Nanobody mutations at a strand and helix site on an Erythrobacter monooxygenase

The site on this antibiotic biosynthesis monooxygenase from Erythrobacter poses a mixed chemical problem. Leucines and a tryptophan lie among threonines and acidic residues, spread over a helix, a strand and adjoining loops. A binder must cover the nonpolar groups without leaving their polar neighbours stripped of water and unpaired. All structures and outcomes described here are computed predictions, not experimental measurements.

Target sequence: MIARVWNGRTNAAQADAYRTLLTETIMPGIAARGIEGYLGYELWERDAPDGGTVFTTVLRFSDEAAIEGFVGKDRTRANLPDAALKLLTEWDTQAVHYSVTRAFE

Starting nanobody sequence: EVQLVESGGGLVQAGDSLRLSCTASGRTEDIHSTAWFRQAPGKEREFVSVILLFNGRTDYADSVRGRFSISADSAKNTVYLQMNSLKPEDTAVYYCAVSVRGLSPEGVKKGKYLHWGQGTQVTVSS

Numbering is sequential along each chain and follows no antibody scheme. Target residues are labelled as such, and all others belong to the binder. In the starting design, G102 and N-terminal-to-C-terminal neighbour positions 103 and 104 of CDR3 lie along the target strand: G102 and S104 form backbone-to-backbone hydrogen bonds with target W91 and T89, respectively, and L103 rests against target E90. R101 and K110 form salt bridges with target E90 and D50, respectively. H32 in CDR1 contacts target W91 and T93, and F54 in CDR2 covers target L85 and W91. Each trial mutates the parent, meaning the best design so far.

Trial 1, R101->L + S104->R + E106->N, changes the salt-bridge partner of target E90, the serine against target T89 and a CDR3 glutamate without a stable contact. With these mutations in place, predicted binding is far weaker than for the parent, which is retained. The variant has no reliable bound pose. Lost charge pairing and crowding near the strand are both possible causes.

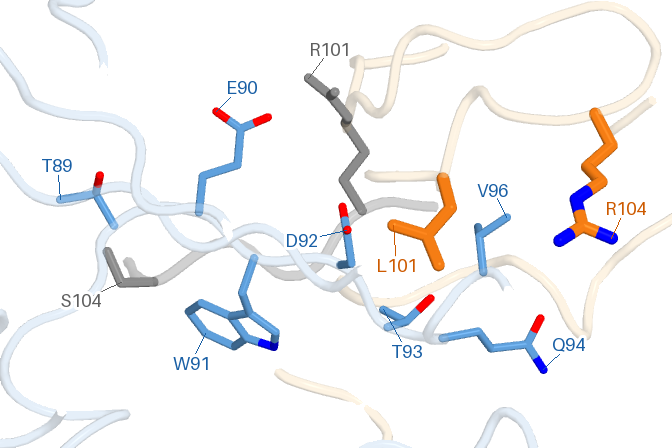
S104->R and R101->L, overlaid on the parent pose near target T89, E90 and W91, with old side chains in gray, new ones in orange and target residues in blue. Dashes in these pictures mark polar contacts in a single prediction; the text goes by what most predictions agree on, which may be fewer bonds.

Trial 2, F54->V + G102->D, replaces the ring covering target L85 and W91 and the glycine bonded to target W91. Compared with the parent, the variant is predicted to bind far more weakly and is discarded. Its placement is uncertain. Valine may be too short to reach the nonpolar patch, and aspartate adds bulk and charge where the backbones meet.

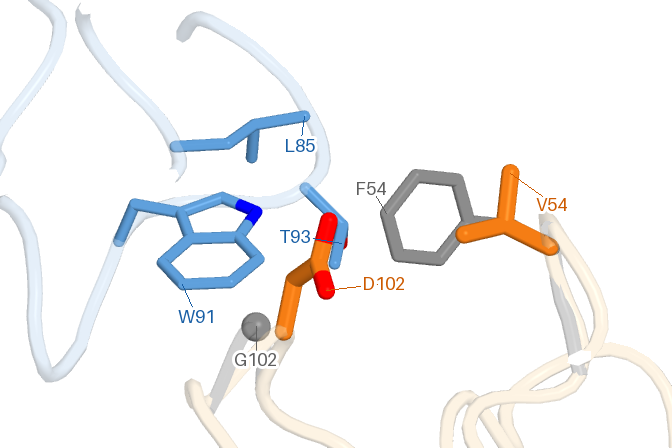
G102->D and F54->V, overlaid on the parent pose near target L85, W91 and T93.

Trial 3, H32->L + L103->W, alters the histidine touching target W91 and T93 and the leucine against target E90. The predicted result is a large regression, so the parent stands. No dependable interface emerges. An indole may be too large beside the strand, although loss of polarity at position 32 could also matter.

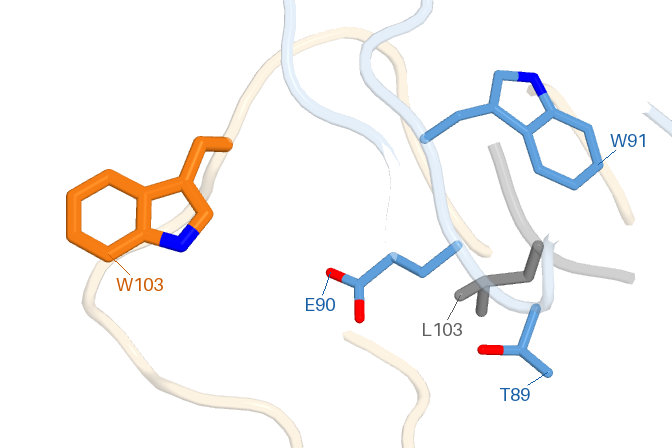
L103->W, overlaid on the parent pose near target T89, E90 and W91.

Trial 4, V100->I + G102->S + S104->N, changes a CDR3 valine that grazes target T93, along with the residues hydrogen-bonded to target W91 and T89. The mutations leave the binder with much lower predicted affinity and are dropped. The contacts cannot be assigned with confidence. One possibility is that even serine disturbs a backbone shape that glycine adopts easily.

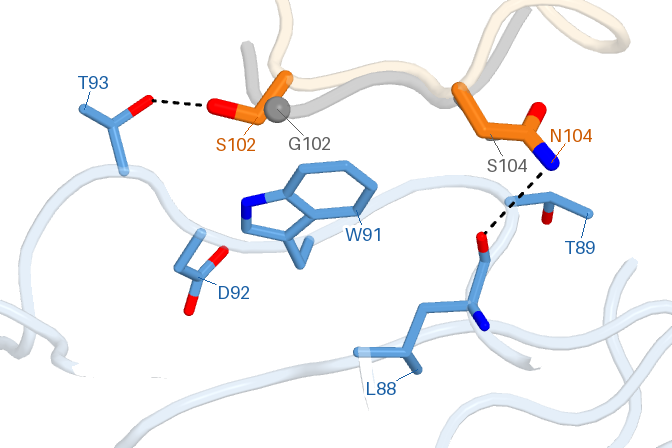
G102->S and S104->N beside target L88, T89, W91 and T93.

Trial 5, G102->H + E106->T, replaces the glycine paired with target W91 and the glutamate that lacks a steady partner. The prediction places the variant far below the parent, which is kept. No pose is well defined. Since E106 contributes no lasting contact, the ring introduced at position 102 is the likelier cause.

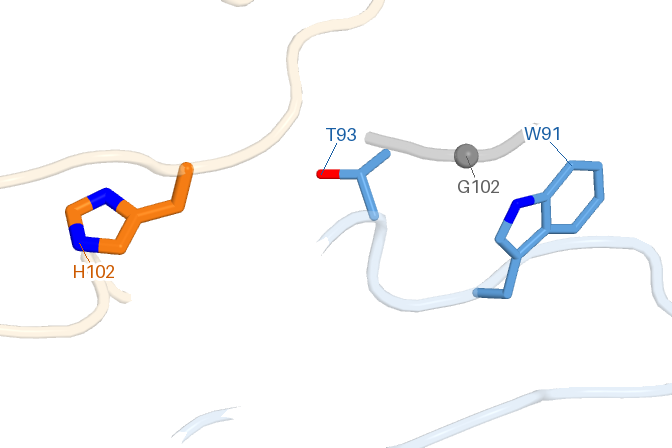
G102->H, overlaid on the parent pose near target W91 and T93.

Trial 6, G102->Q + E106->Y, changes the same strand-bound glycine and unpaired glutamate. With this pair in place, modelled binding is far weaker, and the parent remains. The bound geometry is again unresolved. A flexible side chain at position 102 fares poorly just as a ring does, suggesting a lack of room, though position 106 changes in both cases.

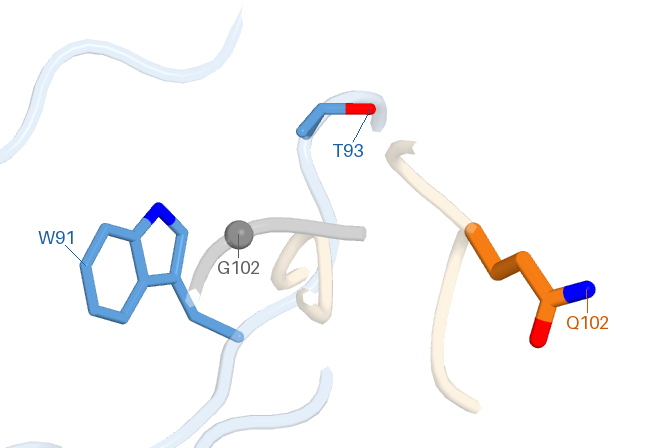
G102->Q, overlaid on the parent pose near target W91 and T93.

Trial 7, F54->Y + L103->R + S104->T, alters the ring on target L85 and W91, the leucine on target E90 and the serine on target T89. Relative to the parent, the variant is expected to bind far more weakly and is set aside. It has no trustworthy pose. Added polarity at packing positions or branching next to the paired backbone could each be responsible.

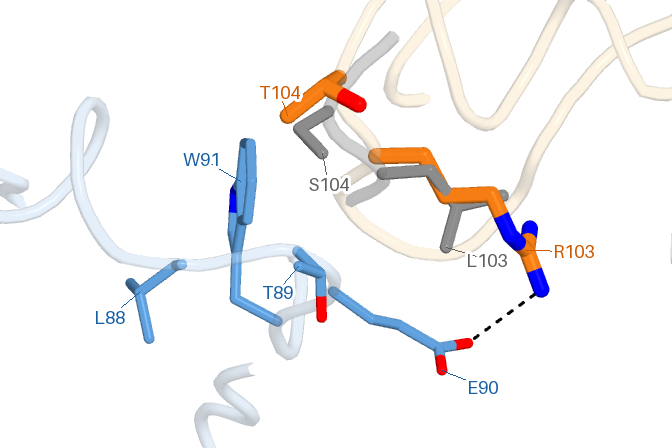
S104->T and L103->R beside target L88, T89, E90 and W91.

Trial 8, L103->R + K110->S, replaces the leucine against target E90 and the CDR3 lysine paired with target D50. The computed outcome is a regression, and the parent is unchanged. The variant cannot be placed reliably. Arginine near a glutamate looks complementary, but any attraction apparently fails to offset the loss of leucine packing, the lysine salt bridge or both.

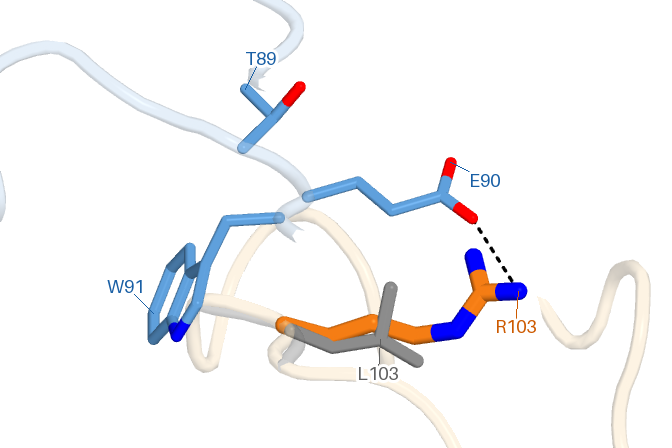
L103->R beside target T89, E90 and W91.

Trial 9, R101->K + G102->S + S104->D, changes the arginine paired with target E90 and the backbone partners of target W91 and T89. These mutations render the binder much less adhesive in the prediction and are not kept. No clear pose is available to explain this. Lysine preserves the positive charge, so suspicion falls more on the lost glycine or on an aspartate close to an acidic surface.

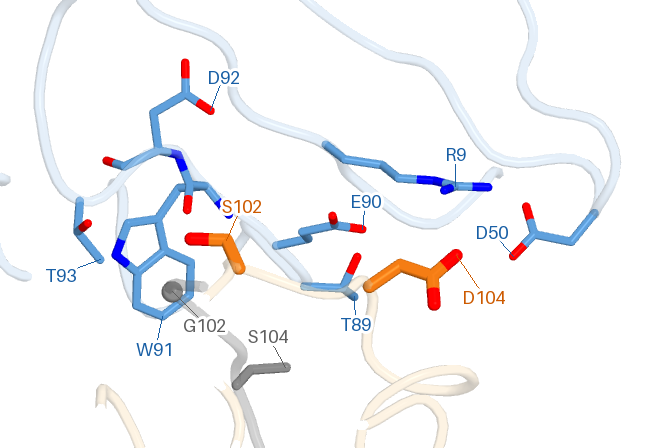
G102->S and S104->D, overlaid on the parent pose near target D50, T89, E90 and W91.

Trial 10, H32->Q + L103->V + S104->N, alters the histidine on target W91 and T93, the leucine on target E90 and the serine on target T89. The prediction ranks the variant above the parent, and it becomes the new parent. Q32 rests on target T93, V103 only brushes the strand, and N104 preserves the backbone bond and packing with target T89. R101 and K110 lose their salt bridges, while target E90 gains a salt bridge from K112 and a hydrogen bond from Y113. The smaller valine may let CDR3 settle differently, but no mutation is isolated. The presence of N104 here suggests that it is not the main liability in trial 4.

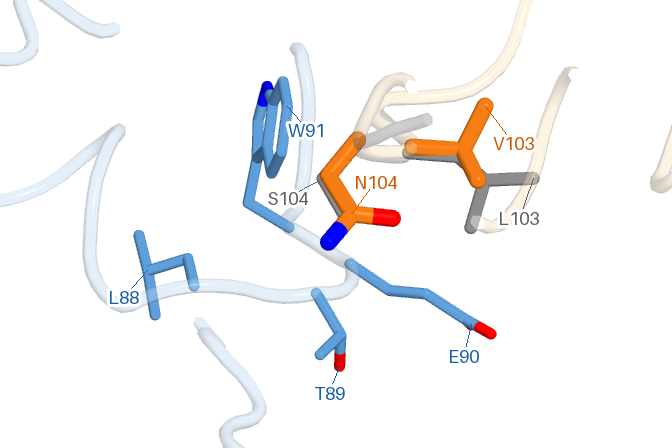
S104->N and L103->V beside target L88, T89, E90 and W91.

Trial 11, N55->E + V103->M, changes a CDR2 asparagine lightly touching target D82 and L85 and the valine skimming target T89, E90 and W91. With both in place, predicted binding is weaker, so the trial 10 design stays. E55 lies against target L85, and M103 remains marginal. R57 and N104 gain hydrogen bonds to the backbone of target L85 and L88, respectively, and N104 also meets target W91. However, F54 leaves target L85, and K112 and Y113 lose their polar bonds to target E90. These losses, perhaps with repulsion between E55 and target D82, seem to outweigh the gains.

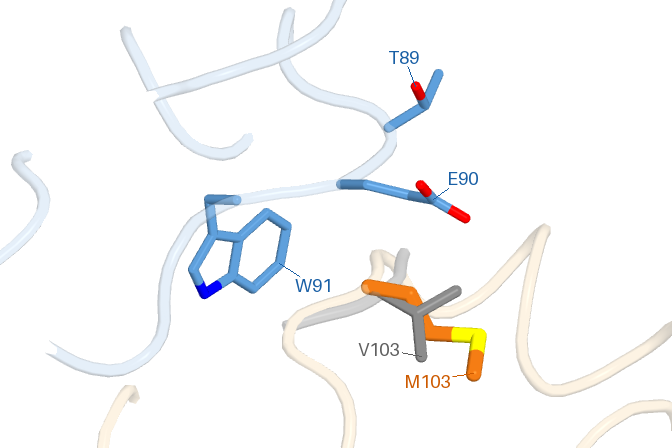
V103->M beside target T89, E90 and W91.

Trial 12, F54->L + K110->T, replaces the ring on target L85 and W91 and a lysine that now has no stable contact. Against the parent, the variant is predicted to bind more tightly and is carried forward. L54 keeps contact with target L85, and N55 now packs there too. R101 regains its salt bridge with target E90 as K112 and Y113 disengage. Leucine may fit the helix surface better than a rigid ring, though an indirect effect of T110 cannot be excluded.

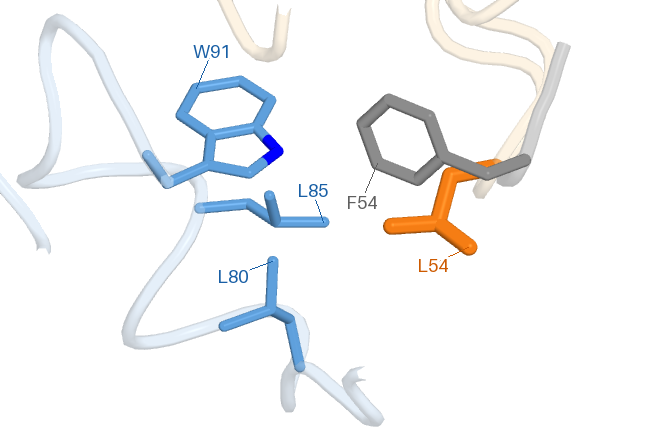
F54->L beside target L80, L85 and W91.

Trial 13, R57->N + R101->Y + G102->W, changes a CDR2 arginine grazing target L85 and K86, the arginine paired with target E90 and the glycine bonded to target W91. The modelled result is a large regression, leaving the trial 12 design as parent. The pose is uncertain. Tryptophan probably obstructs backbone pairing, and tyrosine cannot form a salt bridge.

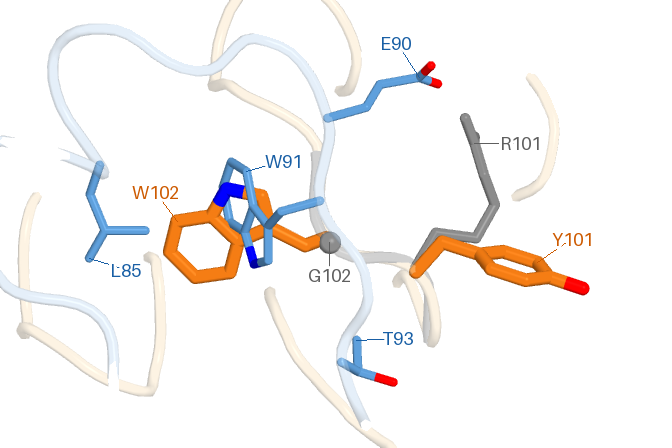
G102->W and R101->Y, overlaid on the parent pose near target L85, E90, W91 and T93.

Trial 14 is N55->Y + R57->E + R101->F. In the parent, N55 hydrogen-bonds to target D82 and rests on target L85, R57 brushes target L85 and K86, and R101 pairs with target E90. The mutations sharply lower predicted affinity and are discarded. No reliable complex results, plausibly because the binder gives up partners for the target's carboxylates while becoming more negative itself.

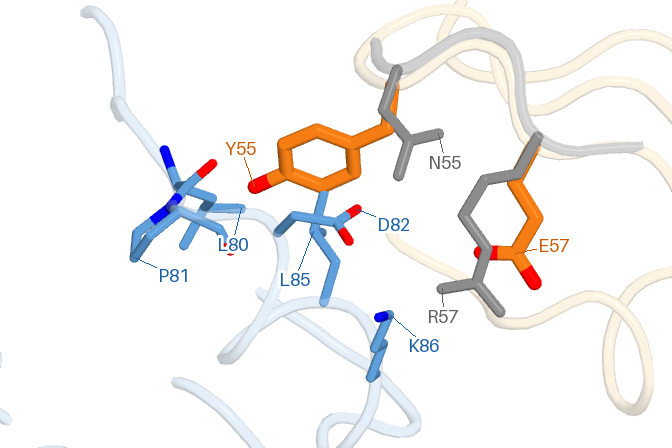
N55->Y and R57->E, overlaid on the parent pose near target D82, L85 and K86.

Trial 15, N55->D + R57->D + V103->R, alters the asparagine on target D82 and L85, the arginine near target L85 and K86, and the valine skimming the strand. The calculation places the variant far below the parent, which is retained. Its contacts are unresolved. The aspartates may repel target D82, and arginine at position 103 again accompanies a predicted loss.

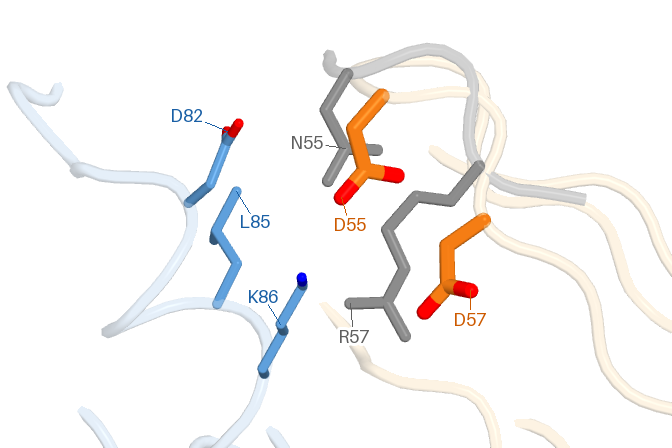
N55->D and R57->D beside target D82, L85 and K86.

Trial 16, R57->L + G102->N + V103->I, changes the same lightly engaged arginine and valine, together with the glycine bonded to target W91. With these in place, expected binding is far weaker, and the parent stands. The variant finds no convincing pose. Replacement of glycine is the likeliest reason, given the earlier variants at that position.

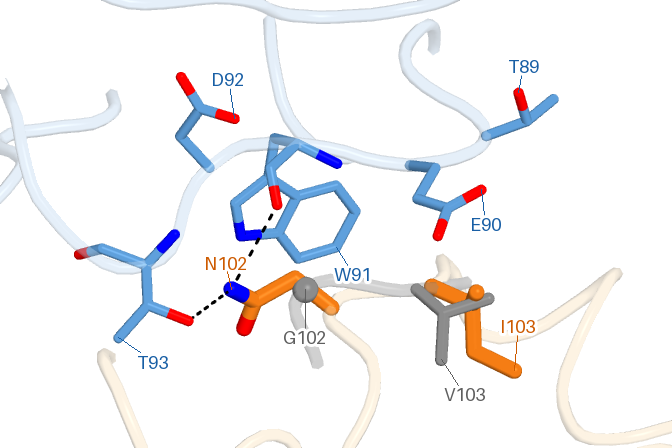
G102->N and V103->I beside target T89, E90, W91 and T93.

Trial 17, R57->A + P105->L + Y113->D, shortens the arginine grazing target L85 and K86 and replaces CDR3 residues that have no lasting target contact. Compared with the parent, the variant is predicted to bind more tightly and is adopted. None of the new residues touches the target steadily, so the contacts do not explain the gain.

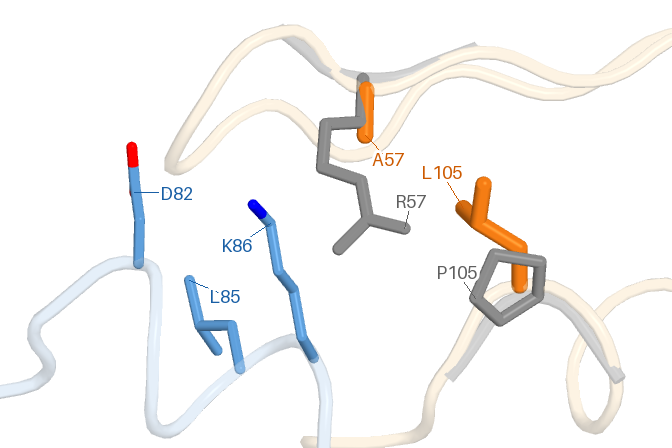
R57->A and P105->L, shown with target D82, L85 and K86.

The trial 17 design is the best overall, with a confidently modelled interface and far better predicted binding than the start. It carries H32->Q + F54->L + R57->A + L103->V + S104->N + P105->L + K110->T + Y113->D.

Final sequence: EVQLVESGGGLVQAGDSLRLSCTASGRTEDIQSTAWFRQAPGKEREFVSVILLLNGATDYADSVRGRFSISADSAKNTVYLQMNSLKPEDTAVYYCAVSVRGVNLEGVKTGKDLHWGQGTQVTVSS

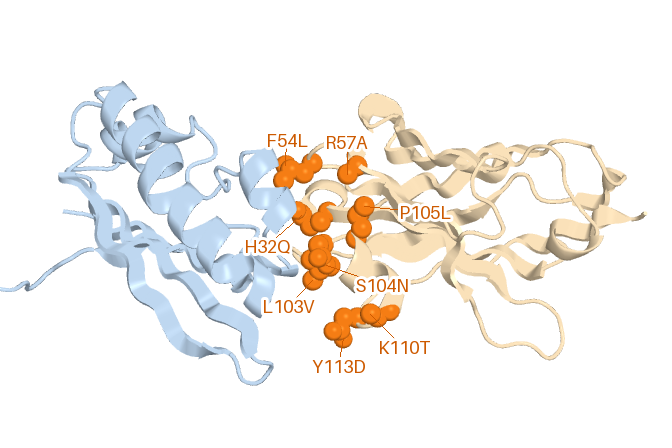
The whole final complex, with the target in pale blue, the binder in pale orange and side chains that differ from the start as orange spheres.

For this target, the predictions favor a CDR3 that pairs backbone to backbone with the strand, through G102 at target W91 and N104 at target T89, with R101 supplying a positive partner for target E90. They favor glycine at position 102, a compact nonpolar residue such as valine at 103, and a small, neutral polar residue such as asparagine or serine at 104. Around this core, they favor leucines on the nonpolar patch (L52 on target W91, L54 on target L80 and L85) and neutral amides alongside it (Q32 on target T93, N55 on target L85).

The predictions disfavor every tested variant that replaces G102 or R101, puts a long or bulky side chain such as arginine, methionine or tryptophan at position 103, or places an acid at position 55 or 57 near the helix bearing target D82. Because the mutations always occur in combination, each of these preferences remains an inference.